A nanobody against the helical face of an antibiotic biosynthesis monooxygenase

The surface this nanobody covers is formed mainly by two helical stretches of a bacterial antibiotic biosynthesis monooxygenase, one near each end of the chain. Alanines, a leucine and aromatic rings lie across it, with polar and charged residues among them. All structures here are models, and every effect on binding is a computational judgement of a predicted interface, with nothing measured.

Target sequence: MITLNVFFQVNPAKRPAFLSLLNTMVQESNKETGCSFYQLWQCQNDENSYALIENWDDKAALSAHQKTPHWIAFNDAVNGYLTHDYDEHHYTEIAR

Starting nanobody: EVQLVESGGGLVQAGGSLRLSCVASGITIDDGFMAWYRQPPGNERDWVATIVLDDSTYADSVKGRFTVSRDNAKNTLYLQMNSLEPEDTATYYCWDALSSIWGQGTLVTVSS

Numbering is sequential along each chain, so it may differ from antibody conventions. At the start, the nanobody's CDR1 places Phe33 against the target's Leu21, Thr24 and Ala73. CDR2 covers Pro16, Ala17, Leu21, Ala77, Gly80 and Tyr81, while Trp95 of CDR3 rests on Pro69, His70 and Ala73. From the framework, Trp47 lies against the target's Asp76 and Ala77, and Tyr37 hydrogen-bonds to Asp76. Each trial alters one nanobody residue in the best design so far and is compared with that design.

The first trial swaps Leu53 to Tyr in CDR2, and the predicted effect is strongly negative. Leucine sits against the target's Pro16 and Ala17, but with tyrosine the model cannot place the nanobody with confidence. There are no new contacts to inspect, though a long, rigid ring may simply fit this spot poorly.

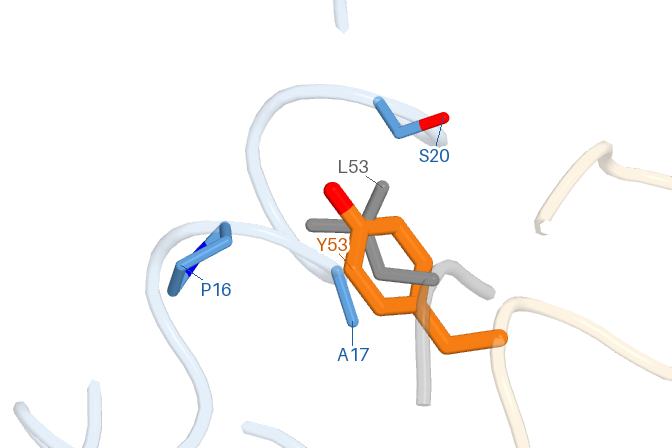
Leu53 to Tyr beside target Pro16, Ala17 and Ser20, with the old side chain gray, the new one orange and the target's residues blue. Dashes in these pictures mark polar contacts in a single prediction; the text counts only contacts that most of the models share.

With Asp55 to Ser, also in CDR2, the modelled interface deteriorates. Aspartate touches the target's Ala17 and Tyr81 and has a backbone hydrogen bond to Tyr81, whereas serine keeps only the packing on Tyr81. Elsewhere, the nanobody's Tyr37 leaves Asp76 for the backbone of Pro69 and Ala73, and its Ser100 gains a hydrogen bond to Glu28. The shorter, neutral side chain seems to let the binder shift.

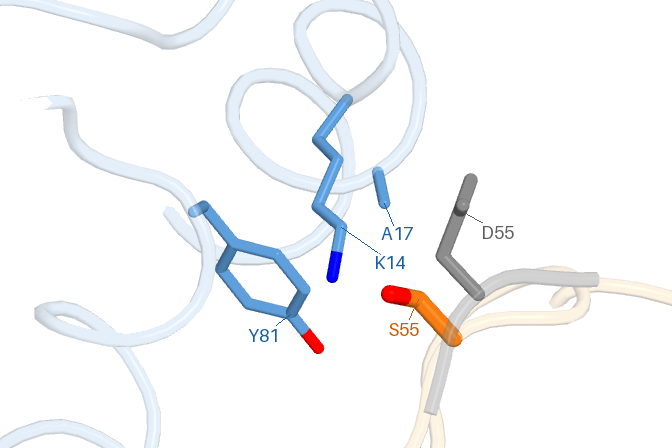
Asp55 to Ser, with target Lys14, Ala17 and Tyr81.

Swapping Thr57 to Asn in the same loop is predicted to impair binding severely. Threonine lies on the target's Gly80 and Tyr81; asparagine gives up Gly80 and forms a hydrogen bond to Tyr81. Meanwhile the nanobody's Val52 slips off that ring, Asp55 loses its backbone bond to it, and Tyr37 trades Asp76 for Ala73. The new polar contact apparently costs more in surrounding fit than it returns.

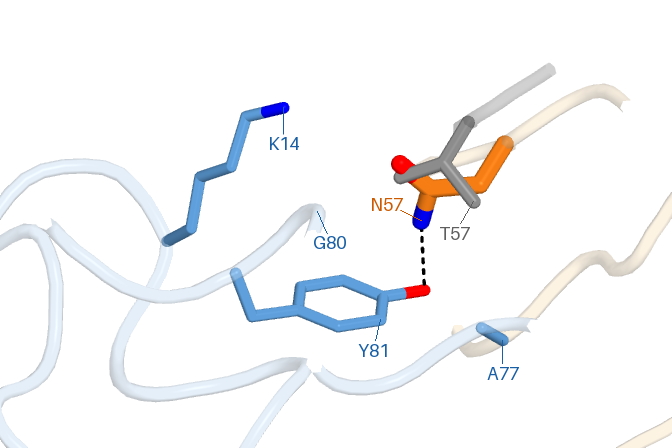
Thr57 to Asn, with target Lys14, Ala77, Gly80 and Tyr81.

In CDR1, Phe33 to Leu has a large negative predicted effect. The ring spans the target's Leu21, Thr24 and Ala73, bridging both helical stretches, while leucine reaches only Leu21. The nanobody's Val52 also loses Tyr81. Both side chains are hydrophobic, so the missing ingredient is probably size or a broad, flat face.

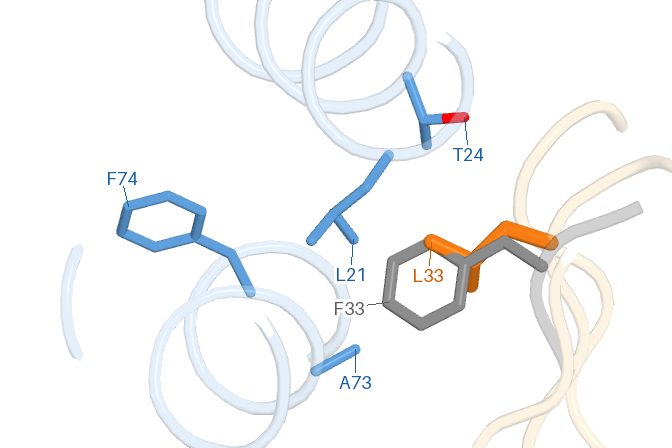
Phe33 to Leu, with target Leu21, Thr24, Ala73 and Phe74.

The next trial takes Thr50 to Leu in CDR2, and the modelled interface deteriorates. Leucine keeps threonine's contact with the target's Ala77 and adds Ala73. However, the nanobody's Tyr37 loses its bond to Asp76, Asp55 loses its backbone bond to Tyr81, and Thr57 moves from Gly80 to Ala77. I suspect the extra bulk nudges these neighbours out of position.

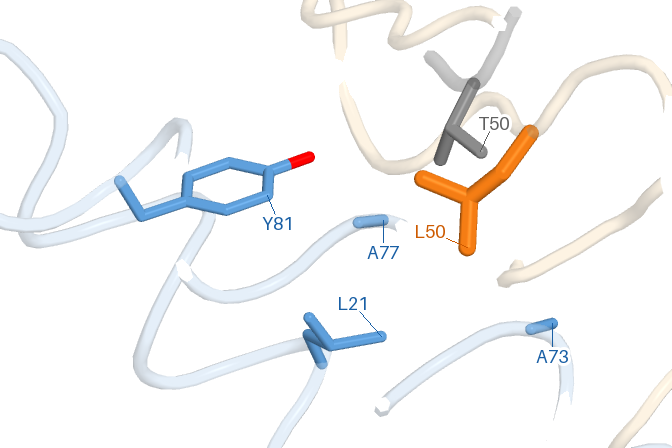
Thr50 to Leu, with target Leu21, Ala73, Ala77 and Tyr81.

For Asp55 to Arg, the predicted effect is sharply negative. No reliable complex emerges to compare with aspartate's hold on the target's Ala17 and Tyr81. The swap reverses the charge close to the target's Lys14, so repulsion is plausible, although arginine's length could also matter.

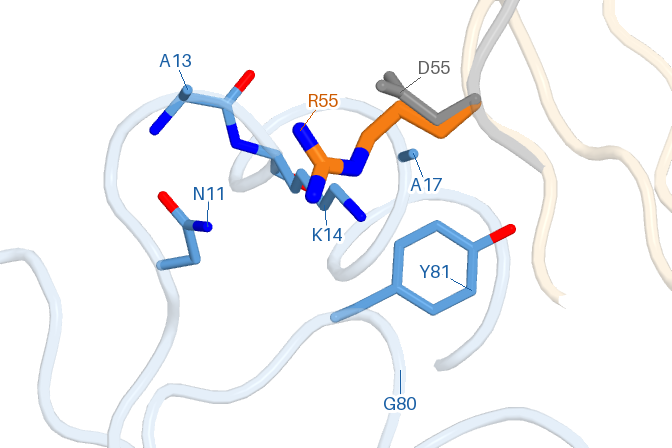
Asp55 to Arg, laid onto the earlier design's pose, with target Lys14, Ala17, Gly80 and Tyr81.

Changing Asp55 to Val is predicted to impair binding greatly. Again the model finds no convincing placement. Valine is close to aspartate in size but uncharged and branched next to the backbone, and either feature might unsettle the part of CDR2 that meets the target's Tyr81.

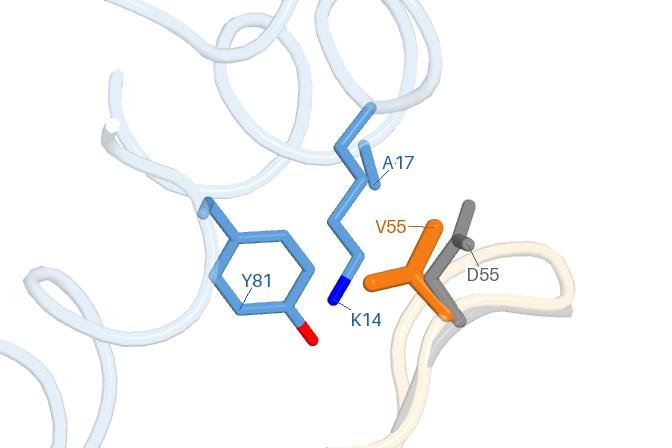
Asp55 to Val, laid onto the earlier design's pose, with target Lys14, Ala17 and Tyr81.

With Asp55 to Glu, the modelled interface improves. Glutamate preserves the contacts with the target's Ala17 and Tyr81, including the backbone hydrogen bond, and its extra methylene brings it against Lys14. An acid beside a lysine should be favourable, though the model shows packing and a salt bridge is not established. Glu55 is carried forward in the best design so far.

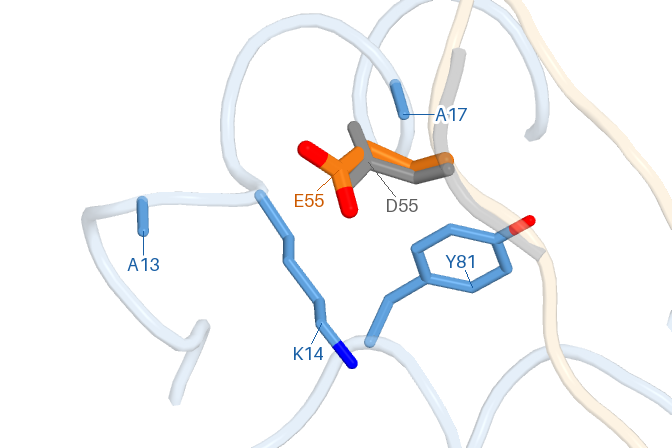
Asp55 to Glu, with target Ala13, Lys14, Ala17 and Tyr81.

Taking that Glu55 to Tyr has a strongly negative predicted effect. Glutamate lies against the target's Lys14, Ala17 and Tyr81, while the tyrosine variant cannot be docked with confidence. Since small, branched, basic and aromatic replacements all fare worse than either acid, negative charge is the likeliest requirement here.

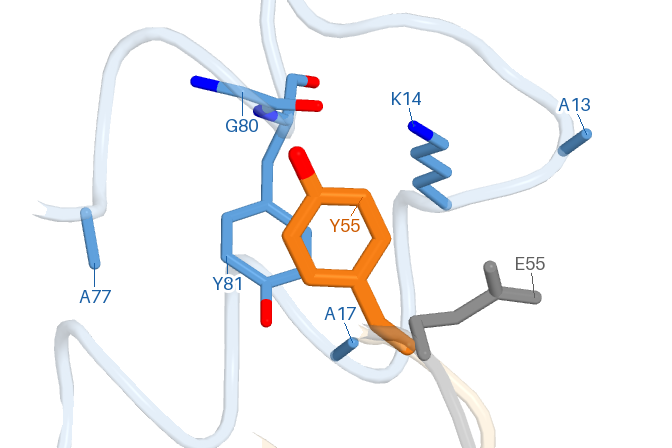
Glu55 to Tyr, laid onto the earlier design's pose, with target Lys14, Ala17, Gly80 and Tyr81.

Thr57 to Val is predicted to improve binding. The swap replaces a hydroxyl with a methyl on much the same shape, retaining the target's Gly80 and Tyr81 and adding Ala77. An alanine, a glycine and an aromatic ring make a largely nonpolar patch, which would explain why valine suits it better than threonine or asparagine. Val57 joins Glu55 in the best design so far.

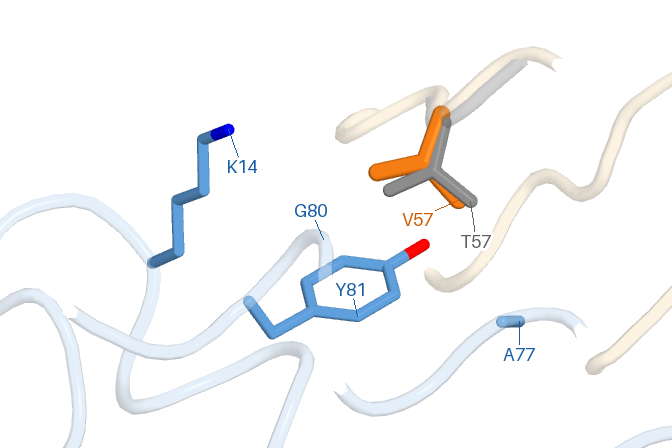
Thr57 to Val, with target Lys14, Ala77, Gly80 and Tyr81.

In CDR3, the swap of Trp95 to His makes the modelled interface deteriorate drastically. Tryptophan covers the target's Pro69, His70 and Ala73, and with histidine the nanobody's position becomes uncertain. The smaller, more polar ring presumably cannot replace the indole's broad packing surface.

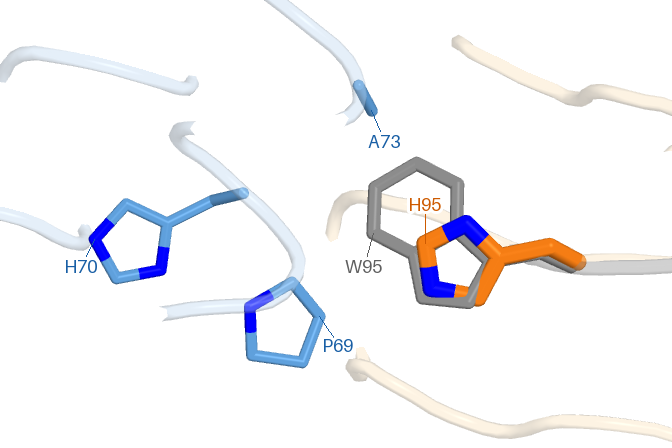
Trp95 to His, laid onto the earlier design's pose, with target Pro69, His70 and Ala73.

When the trial is Val57 to Ala, the predicted effect is negative. Alanine still touches the target's Ala77 but falls short of Gly80 and Tyr81. The nanobody's Tyr37 again lets go of Asp76, moving toward Pro69 and Ile72, while its Trp95 loses Ala73 and Phe33 picks up Phe74. Position 57 evidently needs enough volume as well as nonpolar character.

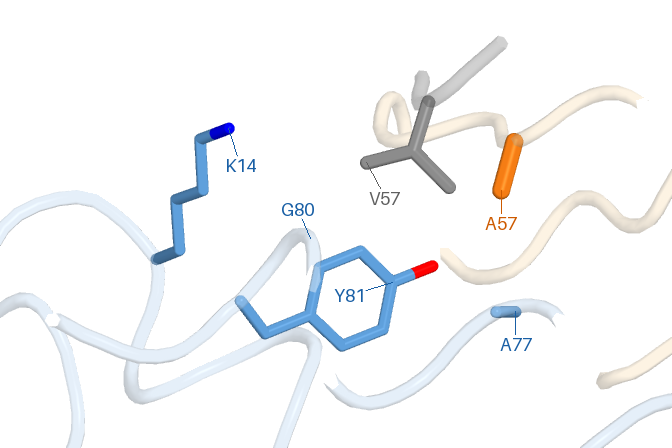
Val57 to Ala, with target Lys14, Ala77, Gly80 and Tyr81.

Ala97 to Ile, in CDR3, leaves predicted binding about the same. Alanine only grazes the target's Thr24, whereas isoleucine settles on Pro69, His70 and Ala73. The nanobody's Trp95 loses His70 and its Val52 loses Ser20, so the gains and losses may cancel. Ala97 stays.

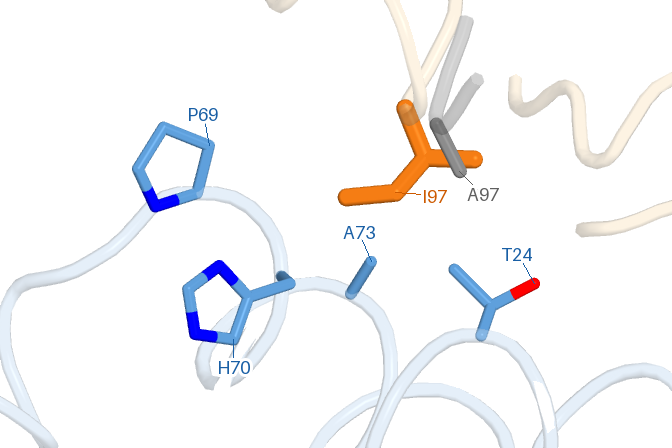
Ala97 to Ile, with target Thr24, Pro69, His70 and Ala73.

With Ala97 to Ser, the predicted effect is neutral. Serine brushes the target's Thr24 just as alanine does, and its hydroxyl finds no steady partner. This position appears tolerant, and the swap is not kept.

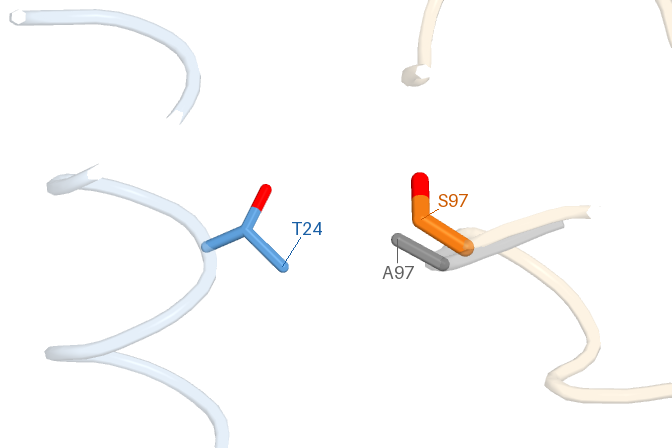
Ala97 to Ser, with target Thr24.

Further along CDR3, Ser100 to Thr leaves the modelled interface about as good as before. Serine has a marginal contact with the target's Glu28, and threonine has no consistent contact at all. The nanobody's Trp95 loses His70 with no evident penalty. Position 100 seems peripheral and remains serine.

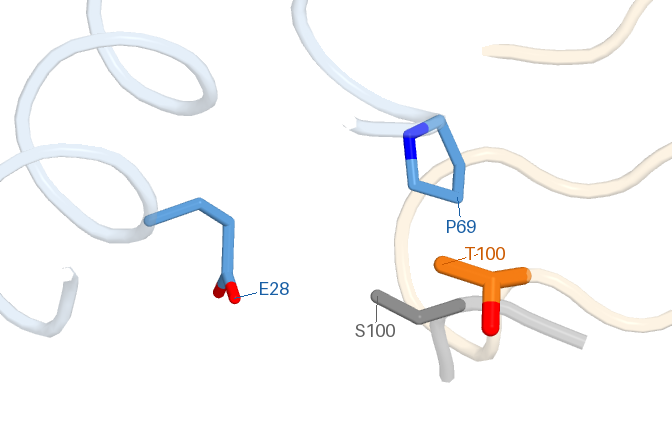
Ser100 to Thr, with target Glu28 and Pro69.

Swapping Phe33 to Trp in CDR1 is predicted to improve binding. The indole keeps phenylalanine's contacts with the target's Leu21, Thr24 and Ala73 and extends to Met25 and Phe74. The progression from leucine through phenylalanine to tryptophan suggests that a larger aromatic surface better fills the hydrophobic space between the helices. Trp33 is kept.

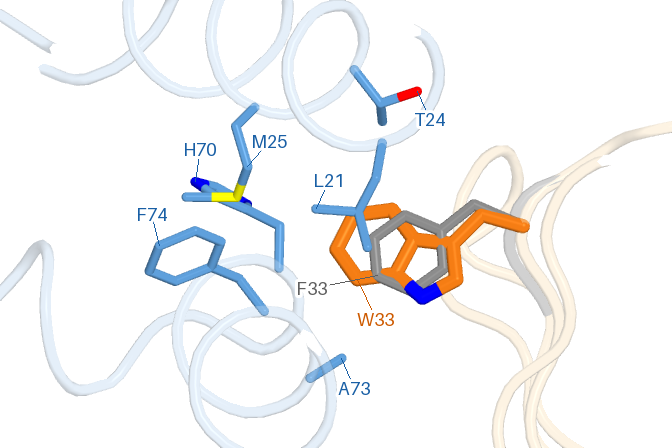
Phe33 to Trp, with target Leu21, Thr24, Met25, Ala73 and Phe74.

The best design overall combines Asp55 to Glu, Thr57 to Val and Phe33 to Trp. Its interface is modelled with confidence, and its predicted binding is far better than that of the starting nanobody.

Final nanobody: EVQLVESGGGLVQAGGSLRLSCVASGITIDDGWMAWYRQPPGNERDWVATIVLDESVYADSVKGRFTVSRDNAKNTLYLQMNSLEPEDTATYYCWDALSSIWGQGTLVTVSS

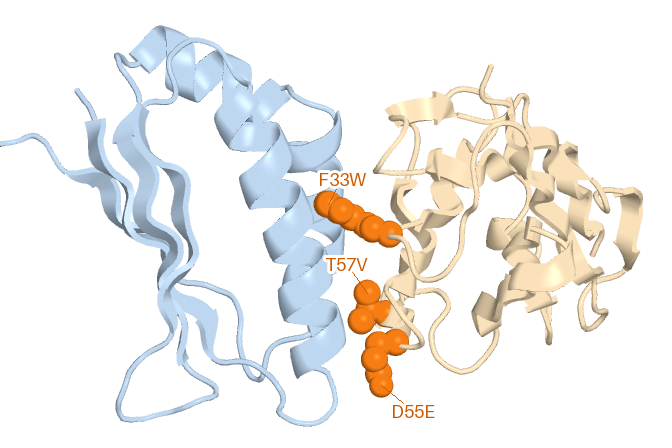
The whole final complex, with the target pale blue, the nanobody pale orange and the side chains that differ from the start as orange spheres.

Against this target, the predictions favor large aromatics at nanobody positions 33 and 95: one tryptophan between the helices, reaching Leu21, Met25 and Phe74, and another on Pro69 and Ala73. Around the target's Tyr81 they favor a closely fitted CDR2, with an acid at 55, preferably glutamate reaching Lys14, and a compact, nonpolar valine at 57. Leu53 and Thr50 are best left as they are, judging from one larger replacement at each. Val52 and Trp47 complete the packing but were never varied, while positions 97 and 100 are indifferent to the swaps tried.

The predictions argue against shrinking the aromatics, removing the acid, or making position 57 smaller or more polar. They also favor preserving the hydrogen bond from the nanobody's Tyr37 to the target's Asp76 and the backbone bond from position 55 to Tyr81. Variants that lose either fare worse even when they gain contacts elsewhere, although those losses may only be signs of a shifted fit.